# Designing a minibinder against a chemotaxis protein

How does a small protein grip a long, largely greasy stretch of helix? That is the problem posed by this site on a methyl-accepting chemotaxis protein from Alphaproteobacteria. Leucines, isoleucines and valines offer surface to bury, but charged and polar side chains lie among them, and covering those costs them their water.

Every structure and change in binding described here comes from computation, not measurement.

Target sequence: MSRQELSASLQEISRELEGLRSEIEKVGTVAQQIDAIAKQTNLLALNATIEAARAGEAGKGFAVVAGEVKNLSGQTAAATAEISSVLQSLTKRTQHLGQLVEKAISSV

Starting binder sequence: SNIEEEILEELKEIREEIEFQLALLALELVRIEAKNPKVKKIVAKNPEYQKLIEDIEDFFKNSPDDKEKALELAKRALEFLAKVREELEKNQ

Predicted complex (target, then binder):
Amino acid sequence: MSRQELSASLQEISRELEGLRSEIEKVGTVAQQIDAIAKQTNLLALNATIEAARAGEAGKGFAVVAGEVKNLSGQTAAATAEISSVLQSLTKRTQHLGQLVEKAISSV
Amino acid sequence: SNIEEEILEELKEIREEIEFQLALLALELVRIEAKNPKVKKIVAKNPEYQKLIEDIEDFFKNSPDDKEKALELAKRALEFLAKVREELEKNQ
């Protein structure tokens, strides 16, 4: 591979790395939005349960639905937290690759 | 060069992991939306949507690390989410 071909390849890789950094940030934003939606959905379901309890036999229906709503919110929070942890790792890997590419470009 | 090849391979792996995480997010959004009462009415009318939700639950239970399966399900999930959004907007 010629120096001209290597330099062009490294510059293309540098542009792809900037795109990856942007995509990782967008994925993180989506994960935060999904977590917020899950919490909002849980609140709406709880409110509907409270209204149903006021209309009928209170307590029994509320306890069952509240338990199911709490489990969904917890599962979603755990899933999005795990995704956020992977995204932090990907950010560090992308940052390290960026440093290696910059060093390689400077050497051409 | 060996260094360039290593950089390209790492770039490919990062890209694949990003795609996998996006797929997982799409599947999780379907799980959340499936609990919405308005969405439940739409799903009740469509066996293909019912099957999708079942397949997603099976994926998380039995094969949560299967990237190819996650990507396949995510295509169906995104089509579902787009169709459900369109249907809900018509009823406003």
């Amino acid at each position: 591979m010629s120096r001209q071909e290597l330099s062009a390849s490294l510059q293309e890789i540098s542009r792809e790395l900037e795109g990856l950094r942007s995509e990782i940030e967008k994925v993180g934003t989506v994960a935060q939005q999904i977590d917020a939606i899950a919490k909002q959905t849980n609140l709406l379901a709880l409110n509907a349960t409270i209204e149903a309890a006021r209309a009928g036999e209170a307590g029994k229906g509320f306890a069952v639905v509240a338990g199911e709503v709490k489990n969904l919110s917890g599962q979603t929070a755990a899933a999005t937290a795990e995704i956020s942890s992977v995204l932090q790792s990907l950010t560090k890997r992308t940052q390290h690759l960026g440093q290696l590419v910059e060093k390689a470009i400077s050497s051409v | 060069s060996n260094i360039e090849e290593e950089i390209l391979e790492e770039l490919k792996e990062i890209r694949e992991e990003i795609e996998f995480q996006l797929a997982l997010l799409a599947l999780e959004l379907v799980r959340i939306e499936a609990k919405n009462p308005k969405v439940k009415k739409i799903v009740a009318k469509n066996p293909e949507y019912q099957k999708l939700i079942e397949d997603i639950e099976d994926f998380f239970k039995n094969s949560p690390d299967d990237k190819e399966k996650a990507l396949e399900l995510a295509k169906r999930a995104l089509e579902f989410l787009a169709k459900v959004r369109e249907e809900l907007e018509k009823n406003q």

The 92-residue minibinder meets the target through its first helix. Each design is compared with its parent, the best design so far.

## Design 1: E4L/E28V

Binder E4 touches target M1 and hydrogen-bonds to S9, while binder E28 lies against target T76 and hydrogen-bonds to it. Is the E4L/E28V variant worth pursuing?

Prediction: Yes, it binds better and becomes the parent. The new L4 grazes target L6, L10 and I13, and V28 still meets T76, though binder I32 leaves target A38. Shedding charge beside nonpolar surface may outweigh the lost hydrogen bonds, but neither substitution can be credited alone.

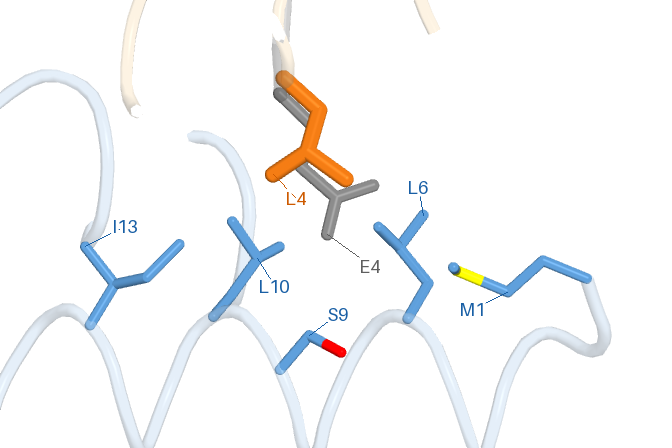
E4L near target M1, L6, S9, L10 and I13, with the old side chain gray, the new one orange and target residues blue. Dashes in these pictures mark polar contacts in a single prediction; a bond that most other predictions lack is treated as absent in the text.

## Design 2: A23G

Binder A23 has no lasting contact with the target. Would A23G outcompete the parent?

Prediction: Plausibly not; they look evenly matched, and the parent stays. Glycine makes no contact either, and any cost to the helix does not show.

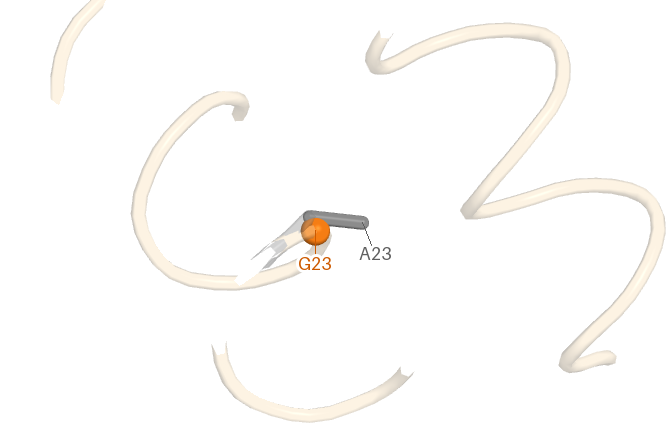
A23G, with no target residue near enough to draw.

## Design 3: I18F

Binder I18 rests against target E23 and I24. Is I18F likely to harm binding?

Prediction: No, it is likely beneficial, and it is carried forward. Phenylalanine keeps both partners and adds target L20, V27 and L87. Smaller contacts shift elsewhere, but the probable gain is a broad ring filling nonpolar space beyond isoleucine's reach.

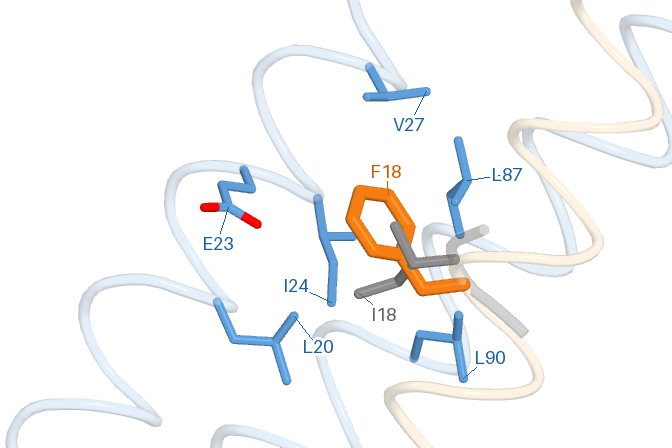
I18F among target L20, E23, I24, V27, L87 and L90.

## Design 4: L25N

Binder L25 sits among target V30, A31, I34 and I83. True or false: L25N is expected to weaken binding.

Prediction: False; binding barely shifts, and the parent is kept. Asparagine retains target A31 and I83 and hydrogen-bonds to the backbone of V27. That bond may repay the lost contact with V30 and I34.

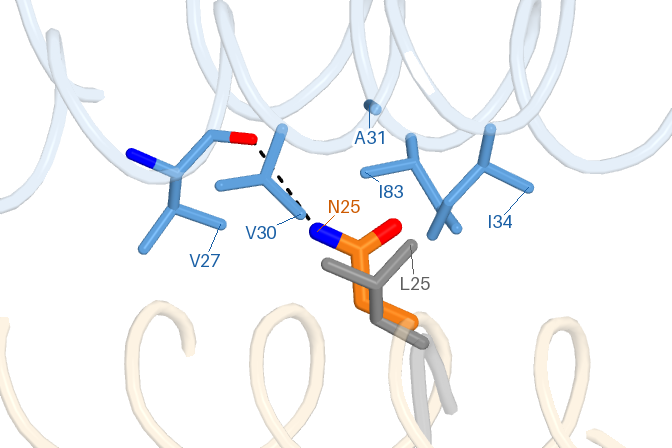
L25N beside target V27, V30, A31, I34 and I83.

## Design 5: I14Y/F18I

Binder I14 touches target L20 and R93, and binder F18 spans target L20, E23, I24, V27 and L87. Is I14Y/F18I deleterious to binding?

Prediction: Yes, severely. No reliable bound arrangement emerges, and the parent stands. Restoring I18 gives up an earlier gain, but design 1 docks with that isoleucine and differs from this variant only at position 14. Suspicion therefore falls on the tyrosine, perhaps too bulky for the space.

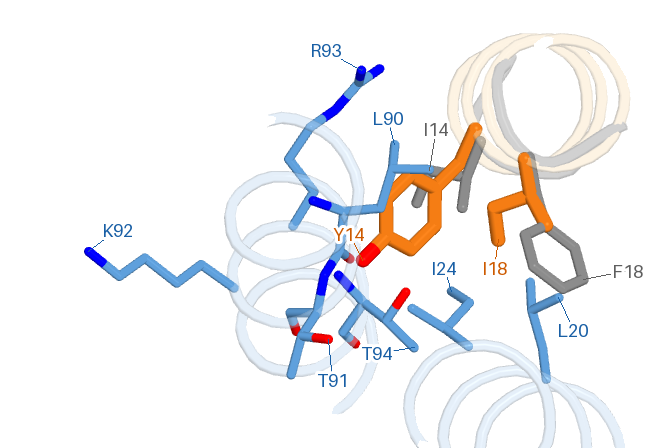
I14Y/F18I laid onto the parent's pose, near target L20, I24, L90, T91, K92, R93 and T94.

## Design 6: E10V

Binder E10 forms a salt bridge with target R93 and leans on L97. Does E10V merit pursuing?

Prediction: No, it binds worse and is dropped. Valine keeps target L97, and binder L11 picks up target L17, but the salt bridge is gone. Nonpolar contact apparently cannot replace this charge pair.

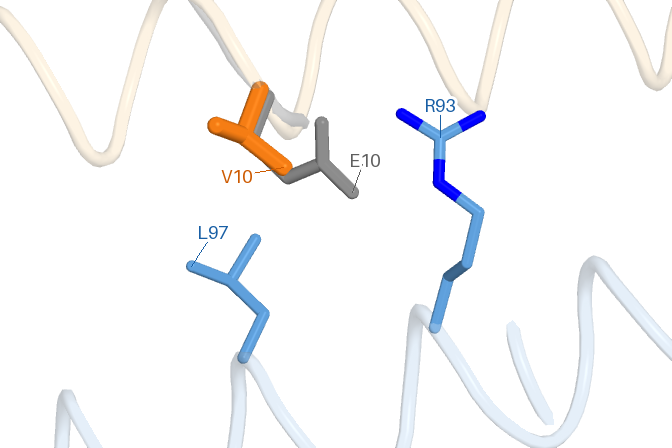
E10V next to target R93 and L97.

## Design 7: L11V/L25M

Binder L11 only brushes target I13, E16, L17, L20 and L97, while binder L25 contacts target V30, A31, I34 and I83. Would L11V/L25M beat the parent to the target?

Prediction: No, it would plausibly lose, so the parent remains. V11 settles against target L17 alone, and M25 trades target I83 for V27. Either the shorter valine or the more flexible methionine could be responsible.

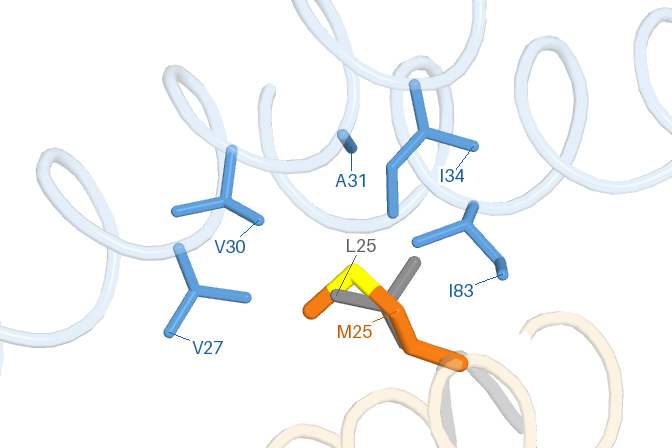
L25M with target V27, V30, A31, I34 and I83.

## Design 8: I32S

In this parent, binder I32 touches target T76. Is I32S likely to hurt binding?

Prediction: No, it is likely neutral, and it is not adopted. Serine has no steady partner, which suggests that the isoleucine contributes little in this arrangement.

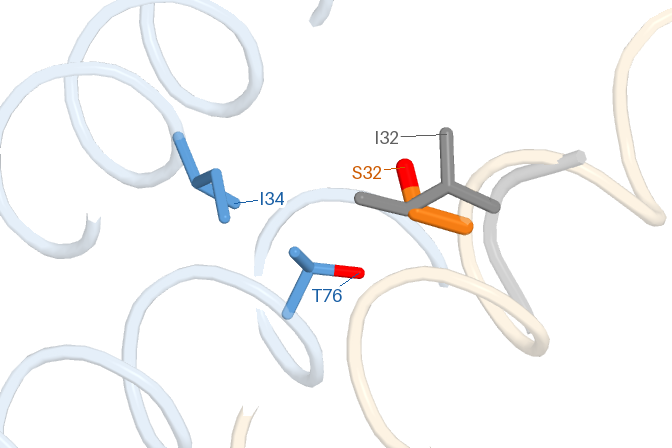
I32S near target I34 and T76.

## Design 9: Q21D

Binder Q21 lies against target V86 and L87. True or false: Q21D makes for a weaker binder in the model.

Prediction: True, far weaker, and it is set aside. Aspartate sits against target I83 and V86; binder F18 gains target L90, and binder I14 loses target L20. Glutamine is polar but neutral, whereas aspartate probably pays heavily for pressing a charge against hydrocarbon.

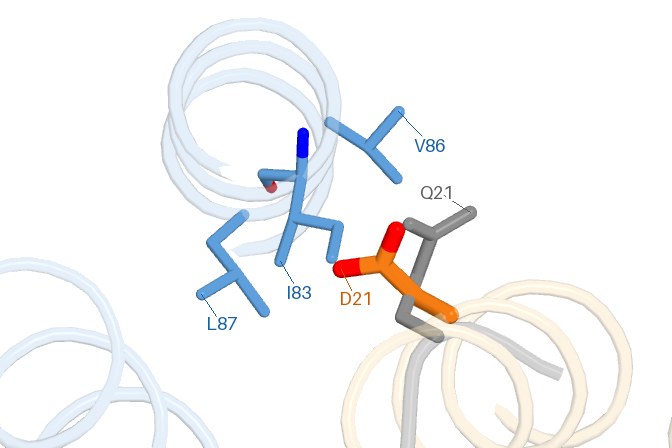
Q21D facing target I83, V86 and L87.

## Design 10: I3R/R15S

Binder I3 has no steady target contact, and binder R15 forms a salt bridge with target E16. Is I3R/R15S deleterious?

Prediction: Yes, strongly; the complex has no dependable structure, and the parent is retained. The missing salt bridge is a natural suspect, but the new arginine could also disturb the binder, and this design cannot separate the two.

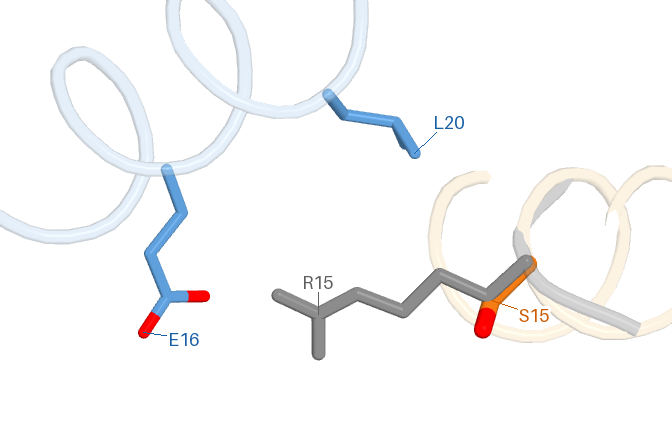
R15S laid onto the parent's pose, beside target E16 and L20.

## Design 11: L11K

Binder L11 makes only glancing contact with target I13, E16, L17, L20 and L97. Is L11K worth taking further?

Prediction: No, it binds far worse, with no trustworthy placement on the target, and it is dropped. Although target E16 is nearby, the surroundings are mostly nonpolar, so lysine probably buries a charge. Light contact does not mean a position is free to change.

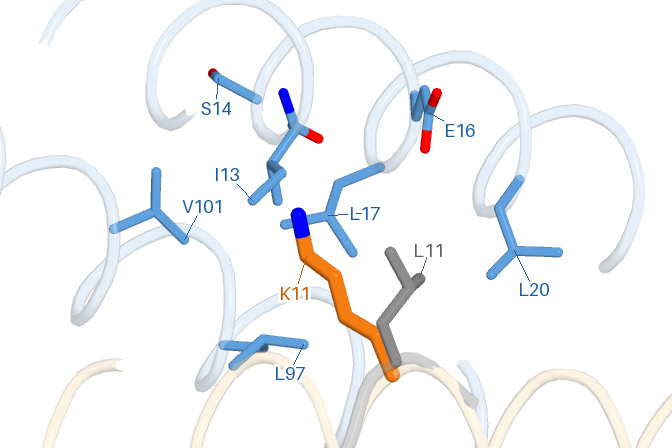
L11K laid onto the parent's pose, amid target I13, S14, E16, L17, L20, L97 and V101.

## Design 12: E10K

Binder E10 pairs with target R93 and touches L97. Would E10K outcompete the parent?

Prediction: No, it would plausibly lose by a wide margin, and the parent holds. The variant finds no convincing way to dock. Valine here removes an attraction, while lysine presumably adds repulsion from target R93, which fits the larger loss.

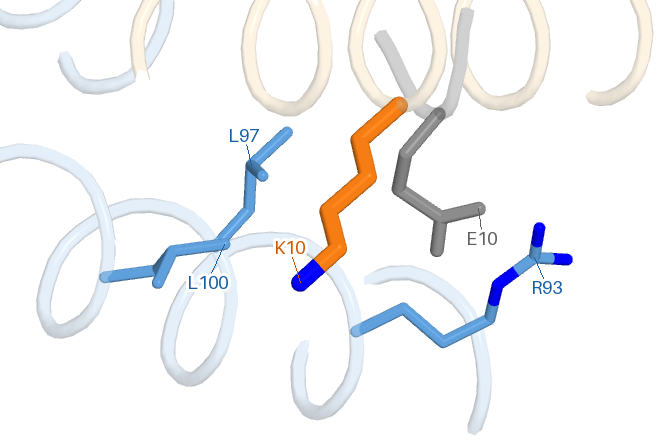
E10K laid onto the parent's pose, near target R93, L97 and L100.

## Design 13: L22K

Binder L22 touches target V27. Is L22K likely to be harmful to binding?

Prediction: No, it is likely beneficial, and this becomes the parent. Lysine still meets target V27, presumably through its hydrocarbon stem, while binder I14 loses target L20. The contacts do not explain the gain, though the position may be exposed enough to leave the charged tip in water.

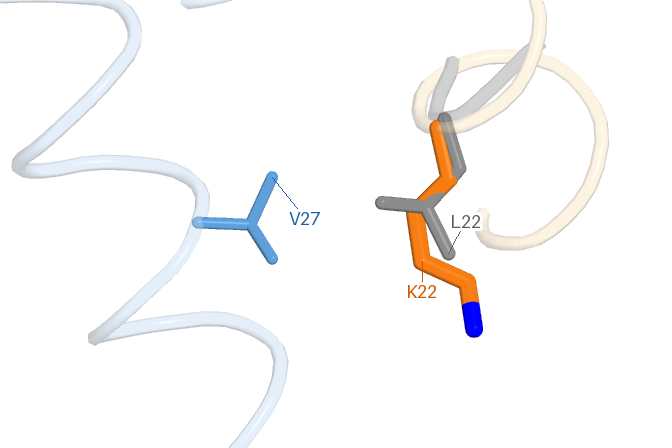
L22K against target V27.

## Design 14: R31Y

Binder R31 hydrogen-bonds to target Q75. True or false: R31Y is expected to loosen the binder's hold.

Prediction: True, and greatly, so R31 stays. Tyrosine finds no steady partner, the binder shifts on the target, and binder K35 loses target L72. Arginine's long reach and hydrogen bond may help keep this end of the helix in register.

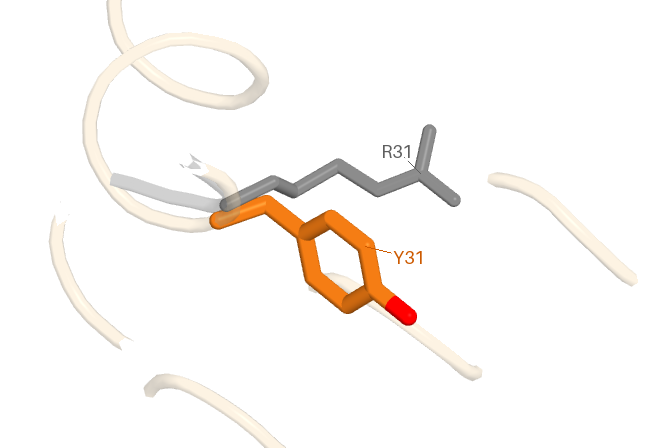
R31Y, with the old binder laid onto the new pose and no target residue close enough to draw.

## Design 15: E13G

Binder E13, like binder E10, forms a salt bridge with target R93. Is E13G deleterious to binding?

Prediction: No, it is neutral, and the parent is unchanged. Glycine scarcely reaches target R93. The two bridges seem unequal, with E10 the one that matters more.

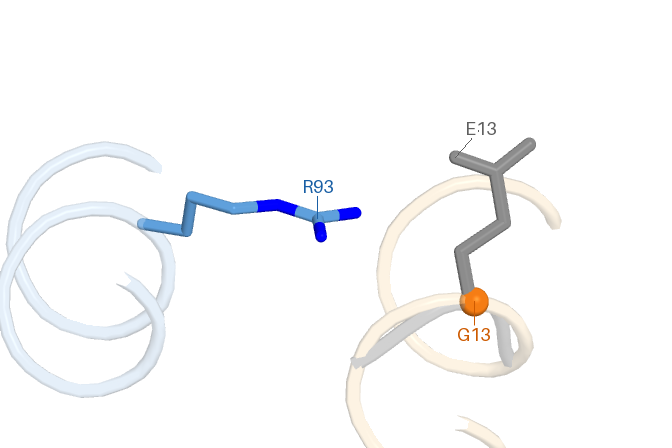
E13G near target R93.

## Design 16: F18N

Binder F18 contacts target L20, E23, I24, V27 and L87. Is the F18N variant worth pursuing?

Prediction: No, it binds worse, and F18 stays. Asparagine keeps only target I24. Binder L11 and I14 pick up nearby target leucines, evidently without compensating. Both isoleucine and asparagine trail phenylalanine, consistent with a site that rewards a large nonpolar surface.

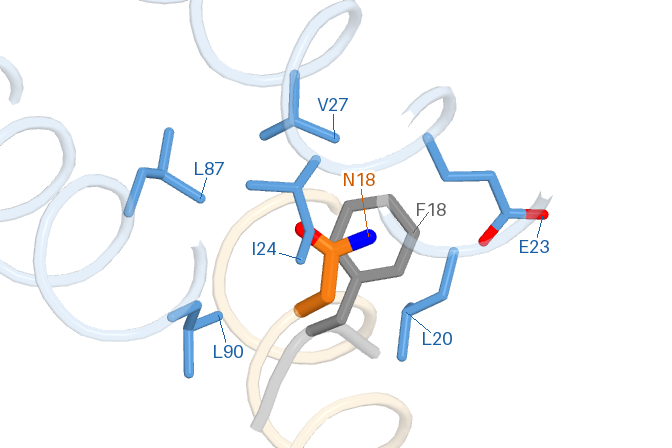
F18N among target L20, E23, I24, V27, L87 and L90.

## Design 17: E17D

Binder E17 lies along target V86 and L90. Would E17D win the target from the parent?

Prediction: Plausibly not; the two look level, and the parent stays. Aspartate keeps target L90, gives up V86 and bridges to R93, while binder E13 loses its own bridge. One acid seems simply to replace another.

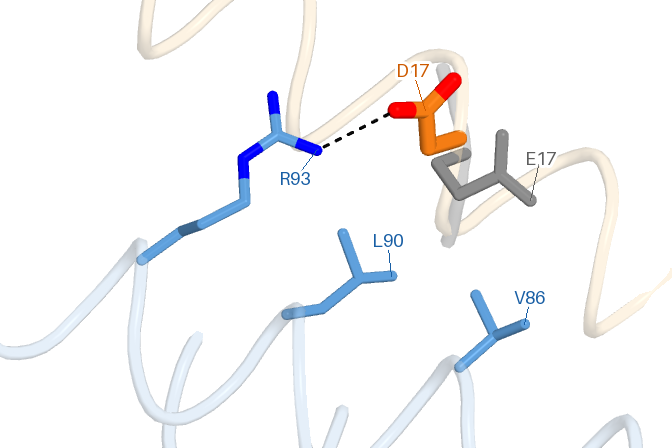
E17D beside target V86, L90 and R93.

## Design 18: L25N

In the parent that carries K22, binder L25 touches target A31 and I83. Is L25N likely to harm binding here?

Prediction: No, it is likely beneficial, and it is carried forward. Asparagine keeps both contacts, rests against target V27 and hydrogen-bonds to its backbone. Binder V28 regains target T76 and binder I32 reaches target L72, although binder E19 nears the like-charged target E23.

Why does this differ from design 4? There, leucine also touches target V30 and I34. Here it has less to lose, so the same hydrogen bond may yield a net gain.

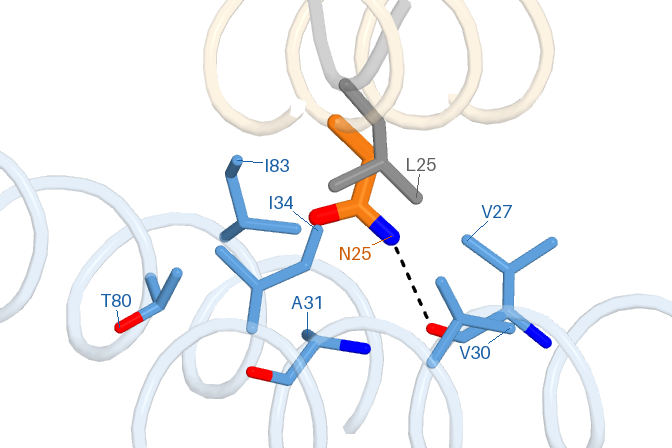
L25N with target V27, V30, A31, I34, T80 and I83.

## Design 19: I32G

Binder I32 now nestles among target I37, A38, T41 and L72. True or false: I32G weakens the modelled binding.

Prediction: True, it becomes weaker, and I32 is kept. Glycine has no steady contact. Binder N25 also loses its backbone hydrogen bond and target I83, and binder V28 leaves target T76. Serine is tolerated in design 8, but isoleucine has more contacts to lose here, and glycine may also loosen the helix.

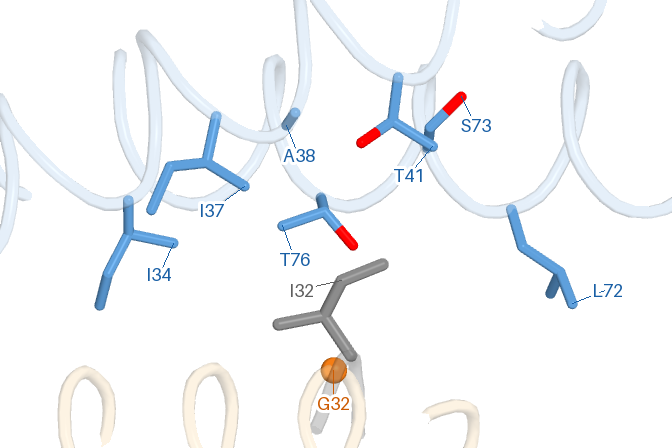
I32G near target I34, I37, A38, T41, L72, S73 and T76.

## What the target asks of a binder

The best design is design 18, carrying E4L/I18F/L22K/L25N/E28V. It is predicted to bind far better than the starting binder, with a confidently modelled interface.

Final binder sequence: SNILEEILEELKEIREEFEFQKALNALVLVRIEAKNPKVKKIVAKNPEYQKLIEDIEDFFKNSPDDKEKALELAKRALEFLAKVREELEKNQ

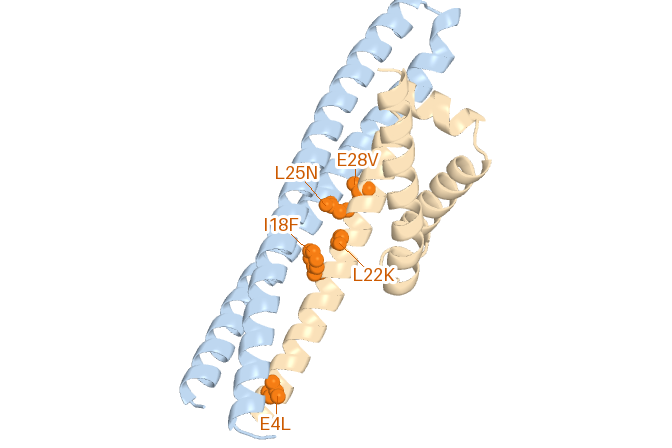
The final complex, with the target pale blue, the binder pale orange and side chains that differ from the start as orange spheres.

The predictions favor a helix with nonpolar side chains fitted to the target's greasy surface. Binder position 18 does best with a large aromatic residue reaching target L20, I24, V27 and L87. Leucine suits binder position 11, and isoleucine suits 14 and, once seated by target I37, A38, T41 and L72, position 32. Binder L4 and V28 are favored as a pair.

They also favor a few well-placed polar groups on the binder: an acid at 10 for target R93, arginine at 31 for target Q75, and neutral glutamine at 21. Lysine helps at 22, and in that setting so does asparagine at 25, bonded to the backbone of target V27. Binder R15, opposite target E16, is prudent to keep, though it is never changed alone. Binder positions 13, 17 and 23 tolerate the substitutions tried.

The predictions argue against charge facing nonpolar surface at binder 11 or 21, a positive residue at 10, tyrosine at 14 or 31, and shrinking a well-seated side chain at 18 or 32. As L25N shows, a substitution's predicted value can also depend on the parent that receives it.